Mutations in a minibinder against an AraC family transcriptional regulator

The binder covered a largely helical surface on an AraC family transcriptional regulator from Prevotellaceae, where tyrosines lay among charged and polar side chains. All structures and effects described here came from computation, and none was measured.

The target sequence, possibly one domain of the protein, was: MATGKYQITELKKCTADYRNILGDERKDELHDRIMEIIVDDKKYRDKDYTASKLAADLGTNCRYISAVMTERFHTNFNGLMNKHRIDEAKTLLAEEEYRDKSISEIGEMVGFGTRQAFYASFYRFLNTTPREFRVKHLGPKKRKRYSKKA

The starting 72-residue minibinder was: PPNLSRAERIARALAAARRIVRRRVRRDEPGARFEIEVKDYDEDDGVVFLRARFADGFRYFLTYRDGTISEL

Computed backbone of the complex, before any changes:
């Protein structure tokens, strides 16, 4: 007969302290894995990537994802995604190489599904529009005098 | 209309954007006094950034070429 080995019951004497300690290590691990997927692997660029897909990728559920978002990232899933999308958009908007990309193209490149979402999110994070940001960093777009070089 | 100057196309786009915002603000706050200010215009995307100035603050808007509006 397999003795149902008693779980270590004094570890289960319970308290919020127990759960907080073990939960904090697991939340820290989930935080690091979330950073790997969203930021390092650039899943923020995928407009169709959802909290449900993240939970599945991590072998957990959306309730845990929401808890980690609140407690470690101080935002929700969409807020985290949009923060990193906006961080990259700022970089692209400040680079001369991307000067000729439209604002909507930049928004799409960084993962926004609509231009309305891009403009609203950009304004919320930076209190300015993407066009104003670009003009501030690169100056206004000049007339095409460069077509005259040989 | 063909052959409009760039300045005329811009003026028409900004006038349309002002009408859209004015209609929205009058619907939301009947009788309120406000002025519409164009803050920026992205001609390539057809997006106008506007604010409605009230005595006690501002409301900020984006309008799009298709006539839709977002409040910020």
């Amino acid at each position: 007969m397999a003795t149902g080995k008693y779980q270590i019951t004094e570890l289960k004497k319970c308290t919020a302290d127990y759960r907080n300690i073990l939960g904090d290590e697991r939340k820290d691990e989930l935080h690091d894995r979330i950073m790997e997927i969203i930021v390092d692997d650039k899943k923020y660029r995928d407009k169709d990537y959802t909290a449900s897909k993240l939970a599945a990728d991590l072998g957990t559920n959306c309730r845990y994802i929401s808890a980690v978002m609140t407690e470690r990232f101080h935002t929700n899933f969409n807020g985290l995604m949009n923060k990193h999308r906006i961080d990259e958009a700022k970089t692209l908007l400040a680079e001369e190489e991307y000067r000729d990309k439209s604002i909507s193209e930049i928004g799409e490149m960084v993962g926004f599904g609509t231009r309305q979402a891009f403009y609203a999110s950009f304004y919320r994070f930076l209190n300015t529009t993407p066009r104003e940001f670009r003009v501030k960093h690169l100056g206004p777009k000049k007339r095409k005098r460069y077509s005259k070089k040989a | 209309p063909p052959n409009l100057s760039r300045a005329e196309r811009i003026a028409r786009a900004l006038a349309a954007a002002r009408r859209i915002v004015r209609r929205r603000v009058r619907r939301d706050e009947p009788g309120a006094r406000f002025e519409i200010e164009v803050k920026d215009y992205d001609e390539d995307d057809g997006v106008v950034f506007l604010r409605a100035r009230f005595a006690d603050g501002f409301r900020y808007f984006l309008t799009y070429r298709d006539g839709t509006i977002s409040e910020l």

The binder presented its strands and loops to the target. Its Val47 and Leu62 rested against target Tyr119, its Phe49 and Leu72 met target Tyr123, and its Asp40 formed a salt bridge with target Arg131. Each trial mutated the best design so far, called the template.

In trial 1, introducing Y60F lowered the predicted affinity. Binder Tyr60, on the third strand, had only grazed target Tyr123, yet without its hydroxyl the binder could not be placed reliably. So light a contact did not explain the loss.

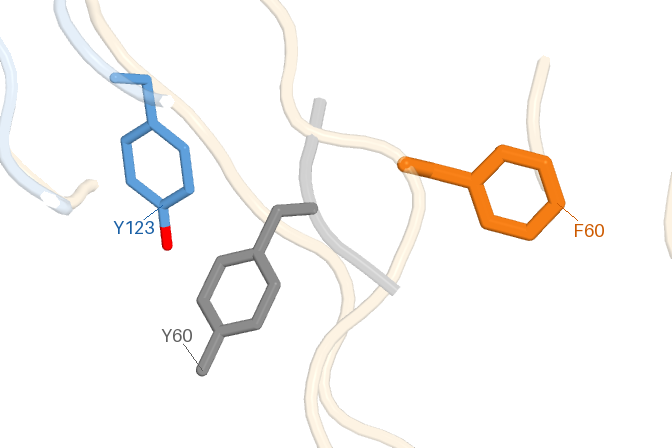
Y60F overlaid on the template pose near target Tyr123, with the old side chain gray, the new one orange and target residues blue. Dashes in these pictures mark polar contacts in a single prediction; some don't hold up in repeat predictions, and the text doesn't count them.

For the binder carrying D45N, in trial 2, predicted association was disfavored relative to the template. Binder Asp45, in a loop, had touched target Ile103 and hydrogen-bonded to target Ser104 and Tyr119, while its backbone bonded to target Arg115. The variant's placement was uncertain. Asparagine replaces an acceptor oxygen with a donor group and removes the charge, which may have suited the serine's backbone and hydroxyl less well.

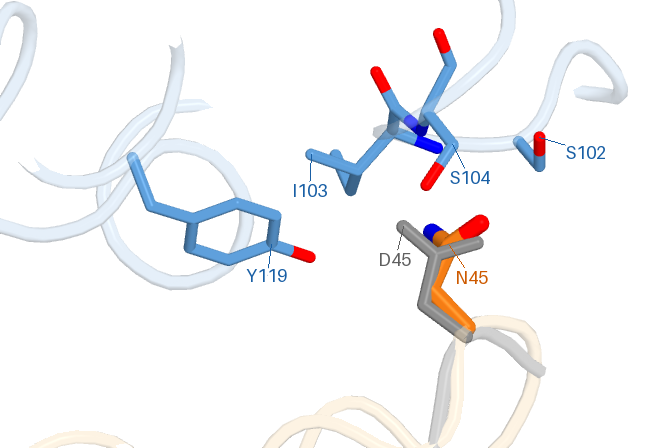
D45N overlaid on the template pose, with target Ser102, Ile103, Ser104 and Tyr119.

When it came to D42L, in trial 3, modelled binding got worse. Binder Asp42, on the first strand, had lain against target Arg131. Leucine gave no dependable pose, perhaps because it removed a negative charge beside the arginine.

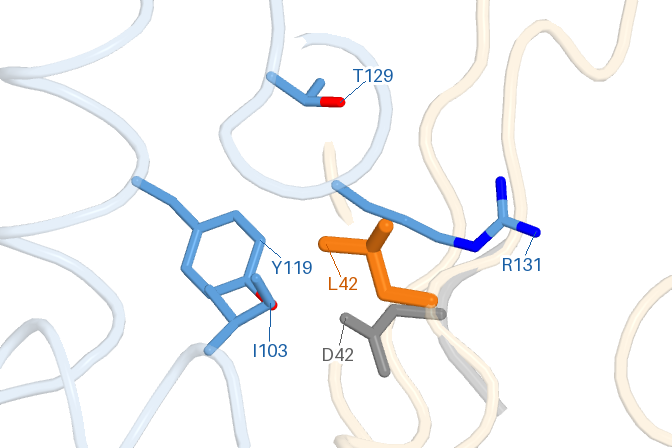
D42L overlaid on the template pose, with target Ile103, Tyr119, Thr129 and Arg131.

Predicted binding with E71S improved in trial 4. Neither glutamate nor serine at this fourth-strand position kept a consistent contact with the target, although binder Tyr64 gained packing against target Tyr119. The benefit was presumably indirect, and E71S was carried forward in the template.

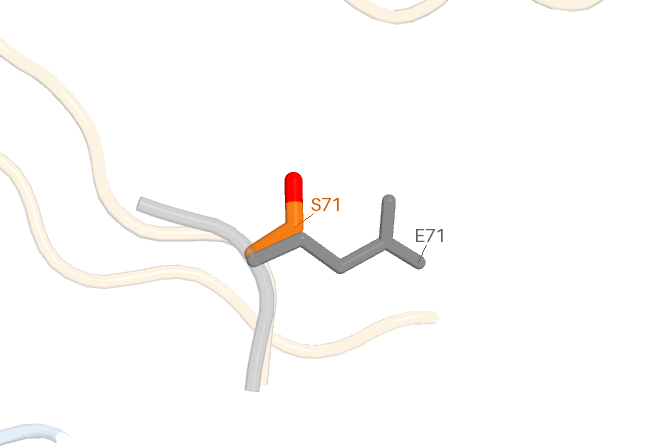
E71S, with no target residue close enough to be drawn.

Introducing D42F in trial 5 greatly lowered the predicted affinity. An aromatic ring replaced the binder carboxylate next to target Arg131, and no reliable complex emerged. As with leucine, a larger nonpolar group seemed a poor match for this site.

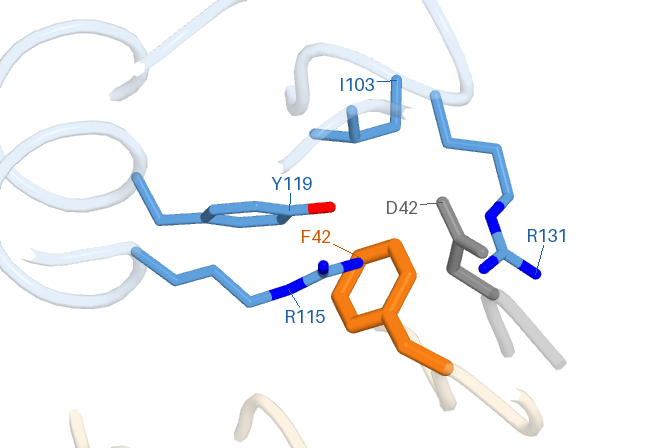
D42F with target Ile103, Arg115, Tyr119 and Arg131.

For the binder carrying D66E, in trial 6, computed association was strongly disfavored. Binder Asp66, in a loop, had only brushed target Gln116. Glutamate kept the charge and added one methylene, yet left the pose unresolved, a result the contacts did not account for.

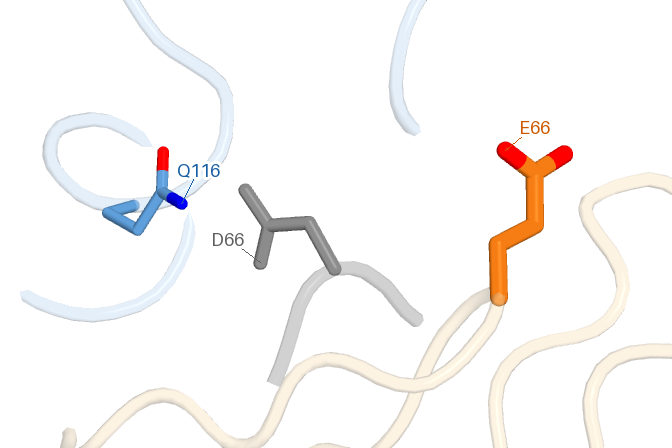
D66E overlaid on the template pose, with target Gln116.

As for L72I, in trial 7, predicted binding got worse. The binder's terminal Leu72 had nestled against target Ala120 and Tyr123, whereas the variant could not be positioned with confidence. Isoleucine is similarly hydrophobic but branches nearer the backbone, so this patch may have been sensitive to shape.

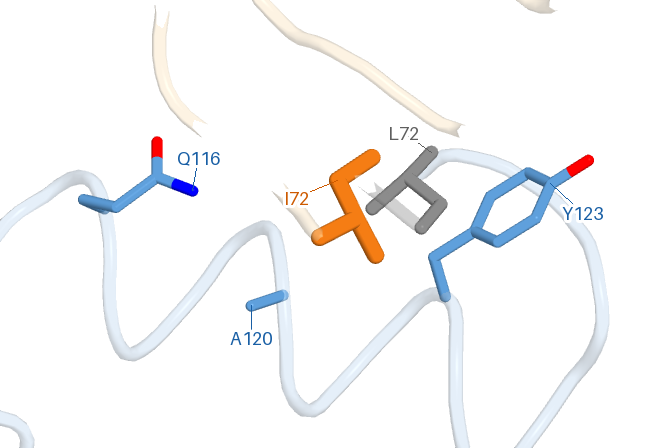
L72I with target Gln116, Ala120 and Tyr123.

Modelled binding with Y64F worsened sharply in trial 8. Binder Tyr64, on the third strand, had lain across target Arg115, Gln116 and Tyr119. Phenylalanine retained the ring but yielded no trustworthy pose. The hydroxyl may have suited these polar neighbors, although no hydrogen bond from it had been identified.

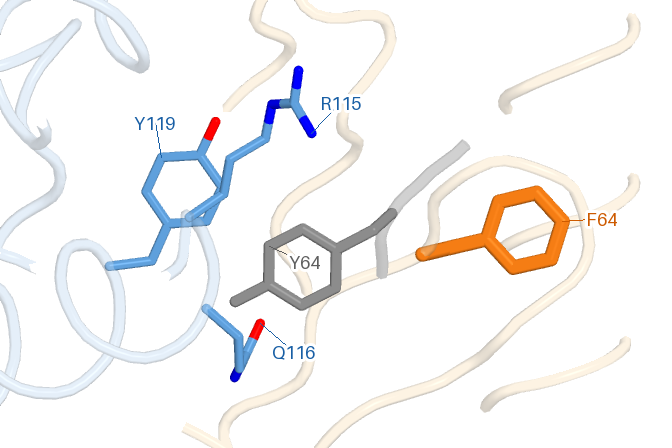
Y64F with target Arg115, Gln116 and Tyr119.

Introducing L62S in trial 9 lowered the expected affinity. Binder Leu62, on the third strand, had packed against target Tyr119, whereas serine made no lasting contact. Among other shifts, binder Phe49 met that tyrosine and left target Glu132, and binder Asp40 gained a hydrogen bond to target Thr129. These changes apparently did not make up for the lost hydrophobic cover.

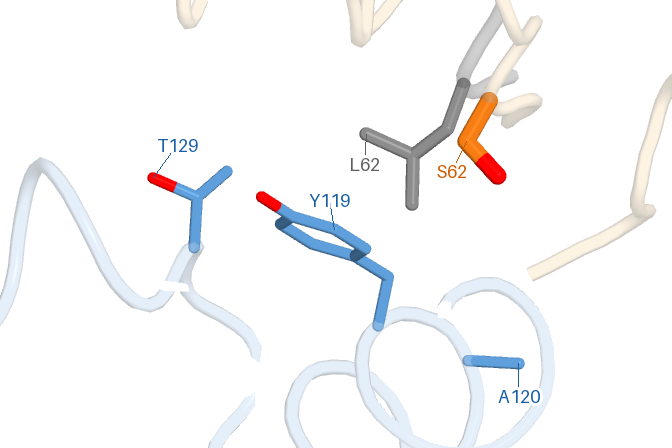
L62S with target Tyr119, Ala120 and Thr129.

For the binder carrying D42E, in trial 10, predicted association was much less favorable than for the template. The contact with target Arg131 gave way to an uncertain pose even though the charge was preserved. Charge alone therefore seemed insufficient, and aspartate's short reach probably mattered, since leucine, phenylalanine and glutamate are all bulkier.

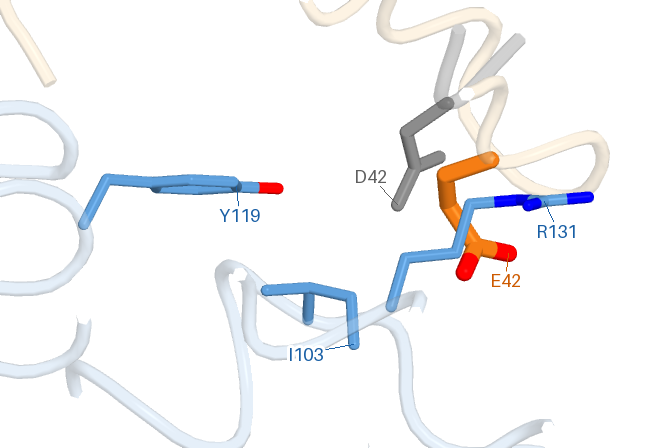
D42E overlaid on the template pose, with target Ile103, Tyr119 and Arg131.

When D45N was tried again in trial 11, now alongside Ser71, predicted binding got much worse. Binder Asp45 had still hydrogen-bonded to target Ser104 and Tyr119, and the amide again gave no dependable placement, supporting a preference for a carboxylate.

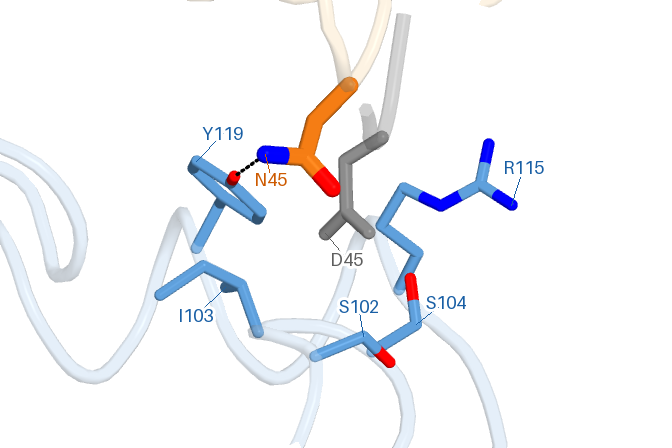
D45N with target Ser102, Ile103, Ser104, Arg115 and Tyr119.

Computed binding with D42L, repeated on the Ser71 template in trial 12, worsened greatly. Replacing the small acid beside target Arg131 with a hydrophobic group once more left the complex ill defined.

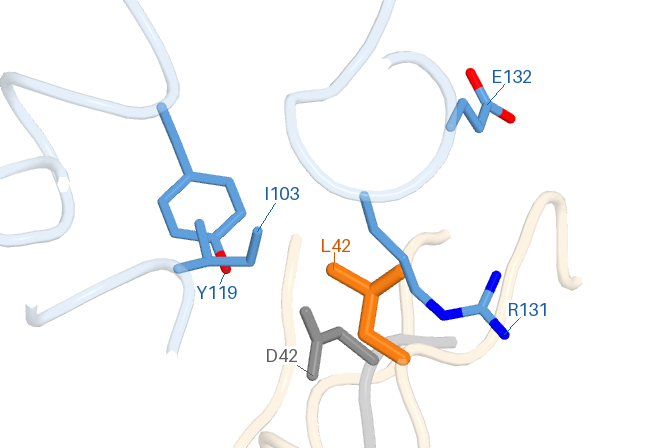
D42L overlaid on the template pose, with target Ile103, Tyr119, Arg131 and Glu132.

Introducing Y60R in trial 13 steeply lowered the predicted affinity. A flexible cation replaced the binder ring that had skimmed target Tyr123, and no convincing pose was found. Together with Y60F, this suggested that both ring and hydroxyl might matter, for reasons the contacts left open.

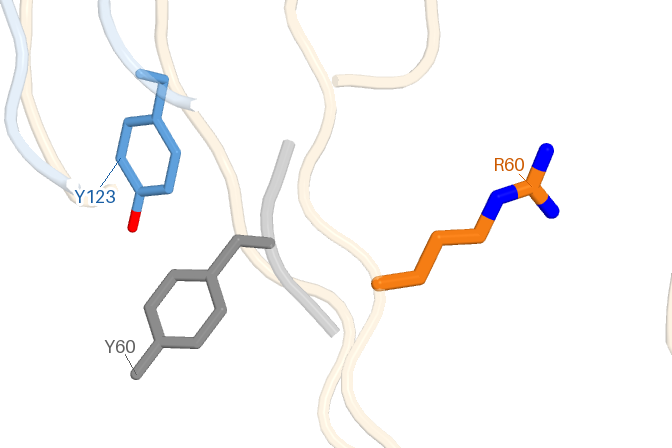
Y60R with target Tyr123.

For the binder carrying R6K, in trial 14, predicted association was about on par with the template. Binder Arg6, on the first helix, had sat near the like-charged target Arg143. Lysine had no persistent target contact, and binder Val47 gained packing against target Arg115. Any relief of repulsion appeared unimportant, and the template kept Arg6.

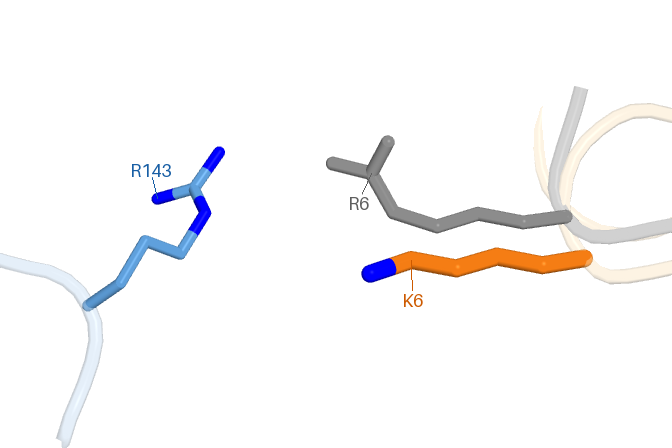
R6K with target Arg143.

When it came to K39E, in trial 15, modelled binding got worse. Binder Lys39, on the first strand, had lightly touched target Glu132, while glutamate held no regular contact. Binder Asp40 and Asp42 gained hydrogen bonds to target Thr129 and Tyr119, respectively, but binder Asp45, Phe49 and Tyr64 each lost some packing. The charge reversal may have been unfavorable near target Glu132, which already lay close to binder Asp40.

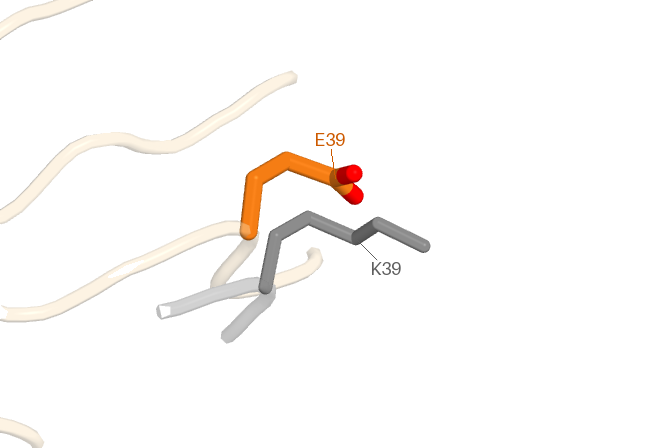
K39E, with no target residue near enough to be drawn.

Predicted binding with S70D improved greatly in trial 16. Binder Ser70, on the fourth strand, had scarcely reached target Gln116, whereas aspartate packed against it. Binder Asp40 gained a hydrogen bond to target Thr129, and the backbone of binder Tyr41 bonded to target Arg131. Meanwhile, binder Asp45 lost its packing with target Ile103 and Ser104 and its bond to target Tyr119. The carboxylate plausibly suited the glutamine's polar amide and helped reseat the strands. S70D joined the template.

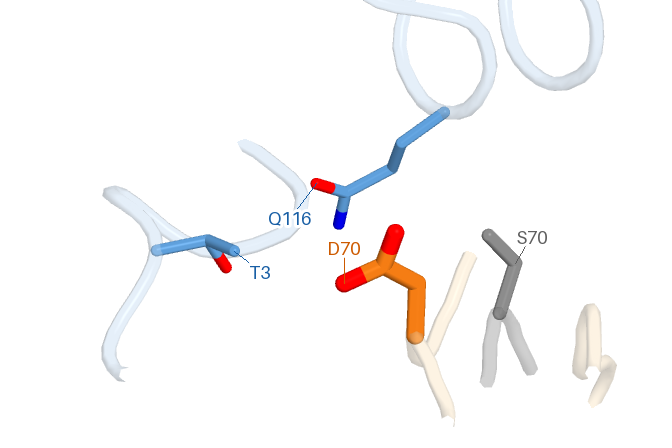
S70D with target Thr3 and Gln116.

Introducing Y64Q in trial 17 greatly lowered the predicted affinity. Binder Tyr64 had leaned on target Arg115, while glutamine made only glancing contact with target Arg115 and Gln116. Binder Phe49 and Leu62 gained packing, but binder Ser71 lost its backbone hydrogen bond to target Gln116, and binder Leu72 parted from target Ala120. Since Y64F had also fared poorly, neither a bare ring nor a polar group alone seemed able to replace tyrosine.

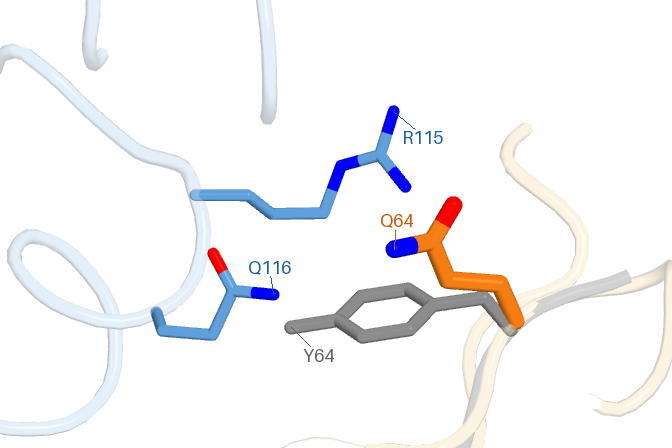
Y64Q with target Arg115 and Gln116.

The best design overall carried E71S/S70D. It was predicted to bind far better than the starting design, with a confidently modelled interface. Its sequence was: PPNLSRAERIARALAAARRIVRRRVRRDEPGARFEIEVKDYDEDDGVVFLRARFADGFRYFLTYRDGTIDSL

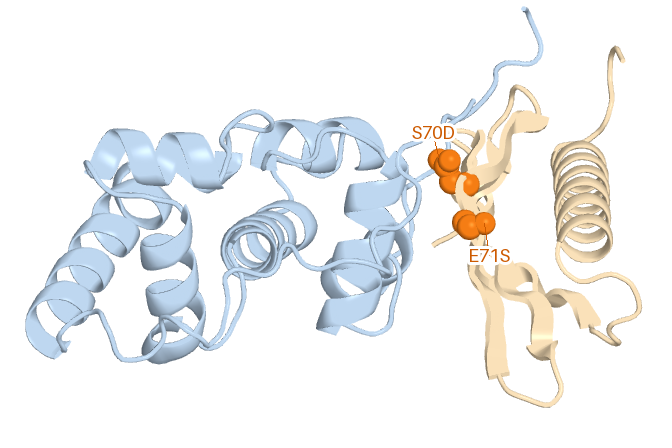
The whole final complex, with the target pale blue, the binder pale orange and the side chains that differ from the start as orange spheres.

Taken together, the predictions favored a hydrophobic center, with binder Val47 and Leu62 against target Tyr119, binder Phe49 and Tyr60 against target Tyr123, and binder Leu72 against target Ala120. Around it, they favored tyrosine at binder position 64 beside target Arg115, and aspartates at binder positions 42, 45 and 70, facing target Arg131, Ser104 and Gln116, respectively. Serine was preferred to glutamate at binder position 71. In the final model, binder Asp40, Glu43 and Asp44 also formed salt bridges with target Arg131, Arg143 and Lys141, respectively, although these acids, like binder Val47 and Phe49, were never varied.

On the binder, the predictions argued against enlarging Asp42 or Asp66, neutralizing Asp45, replacing Tyr60 or Tyr64, making Leu62 small and polar, changing the branching of Leu72, and reversing the charge of Lys39. Even conservative substitutions were often disfavored, suggesting that this surface called for a close match in side-chain shape as well as in charge and polarity.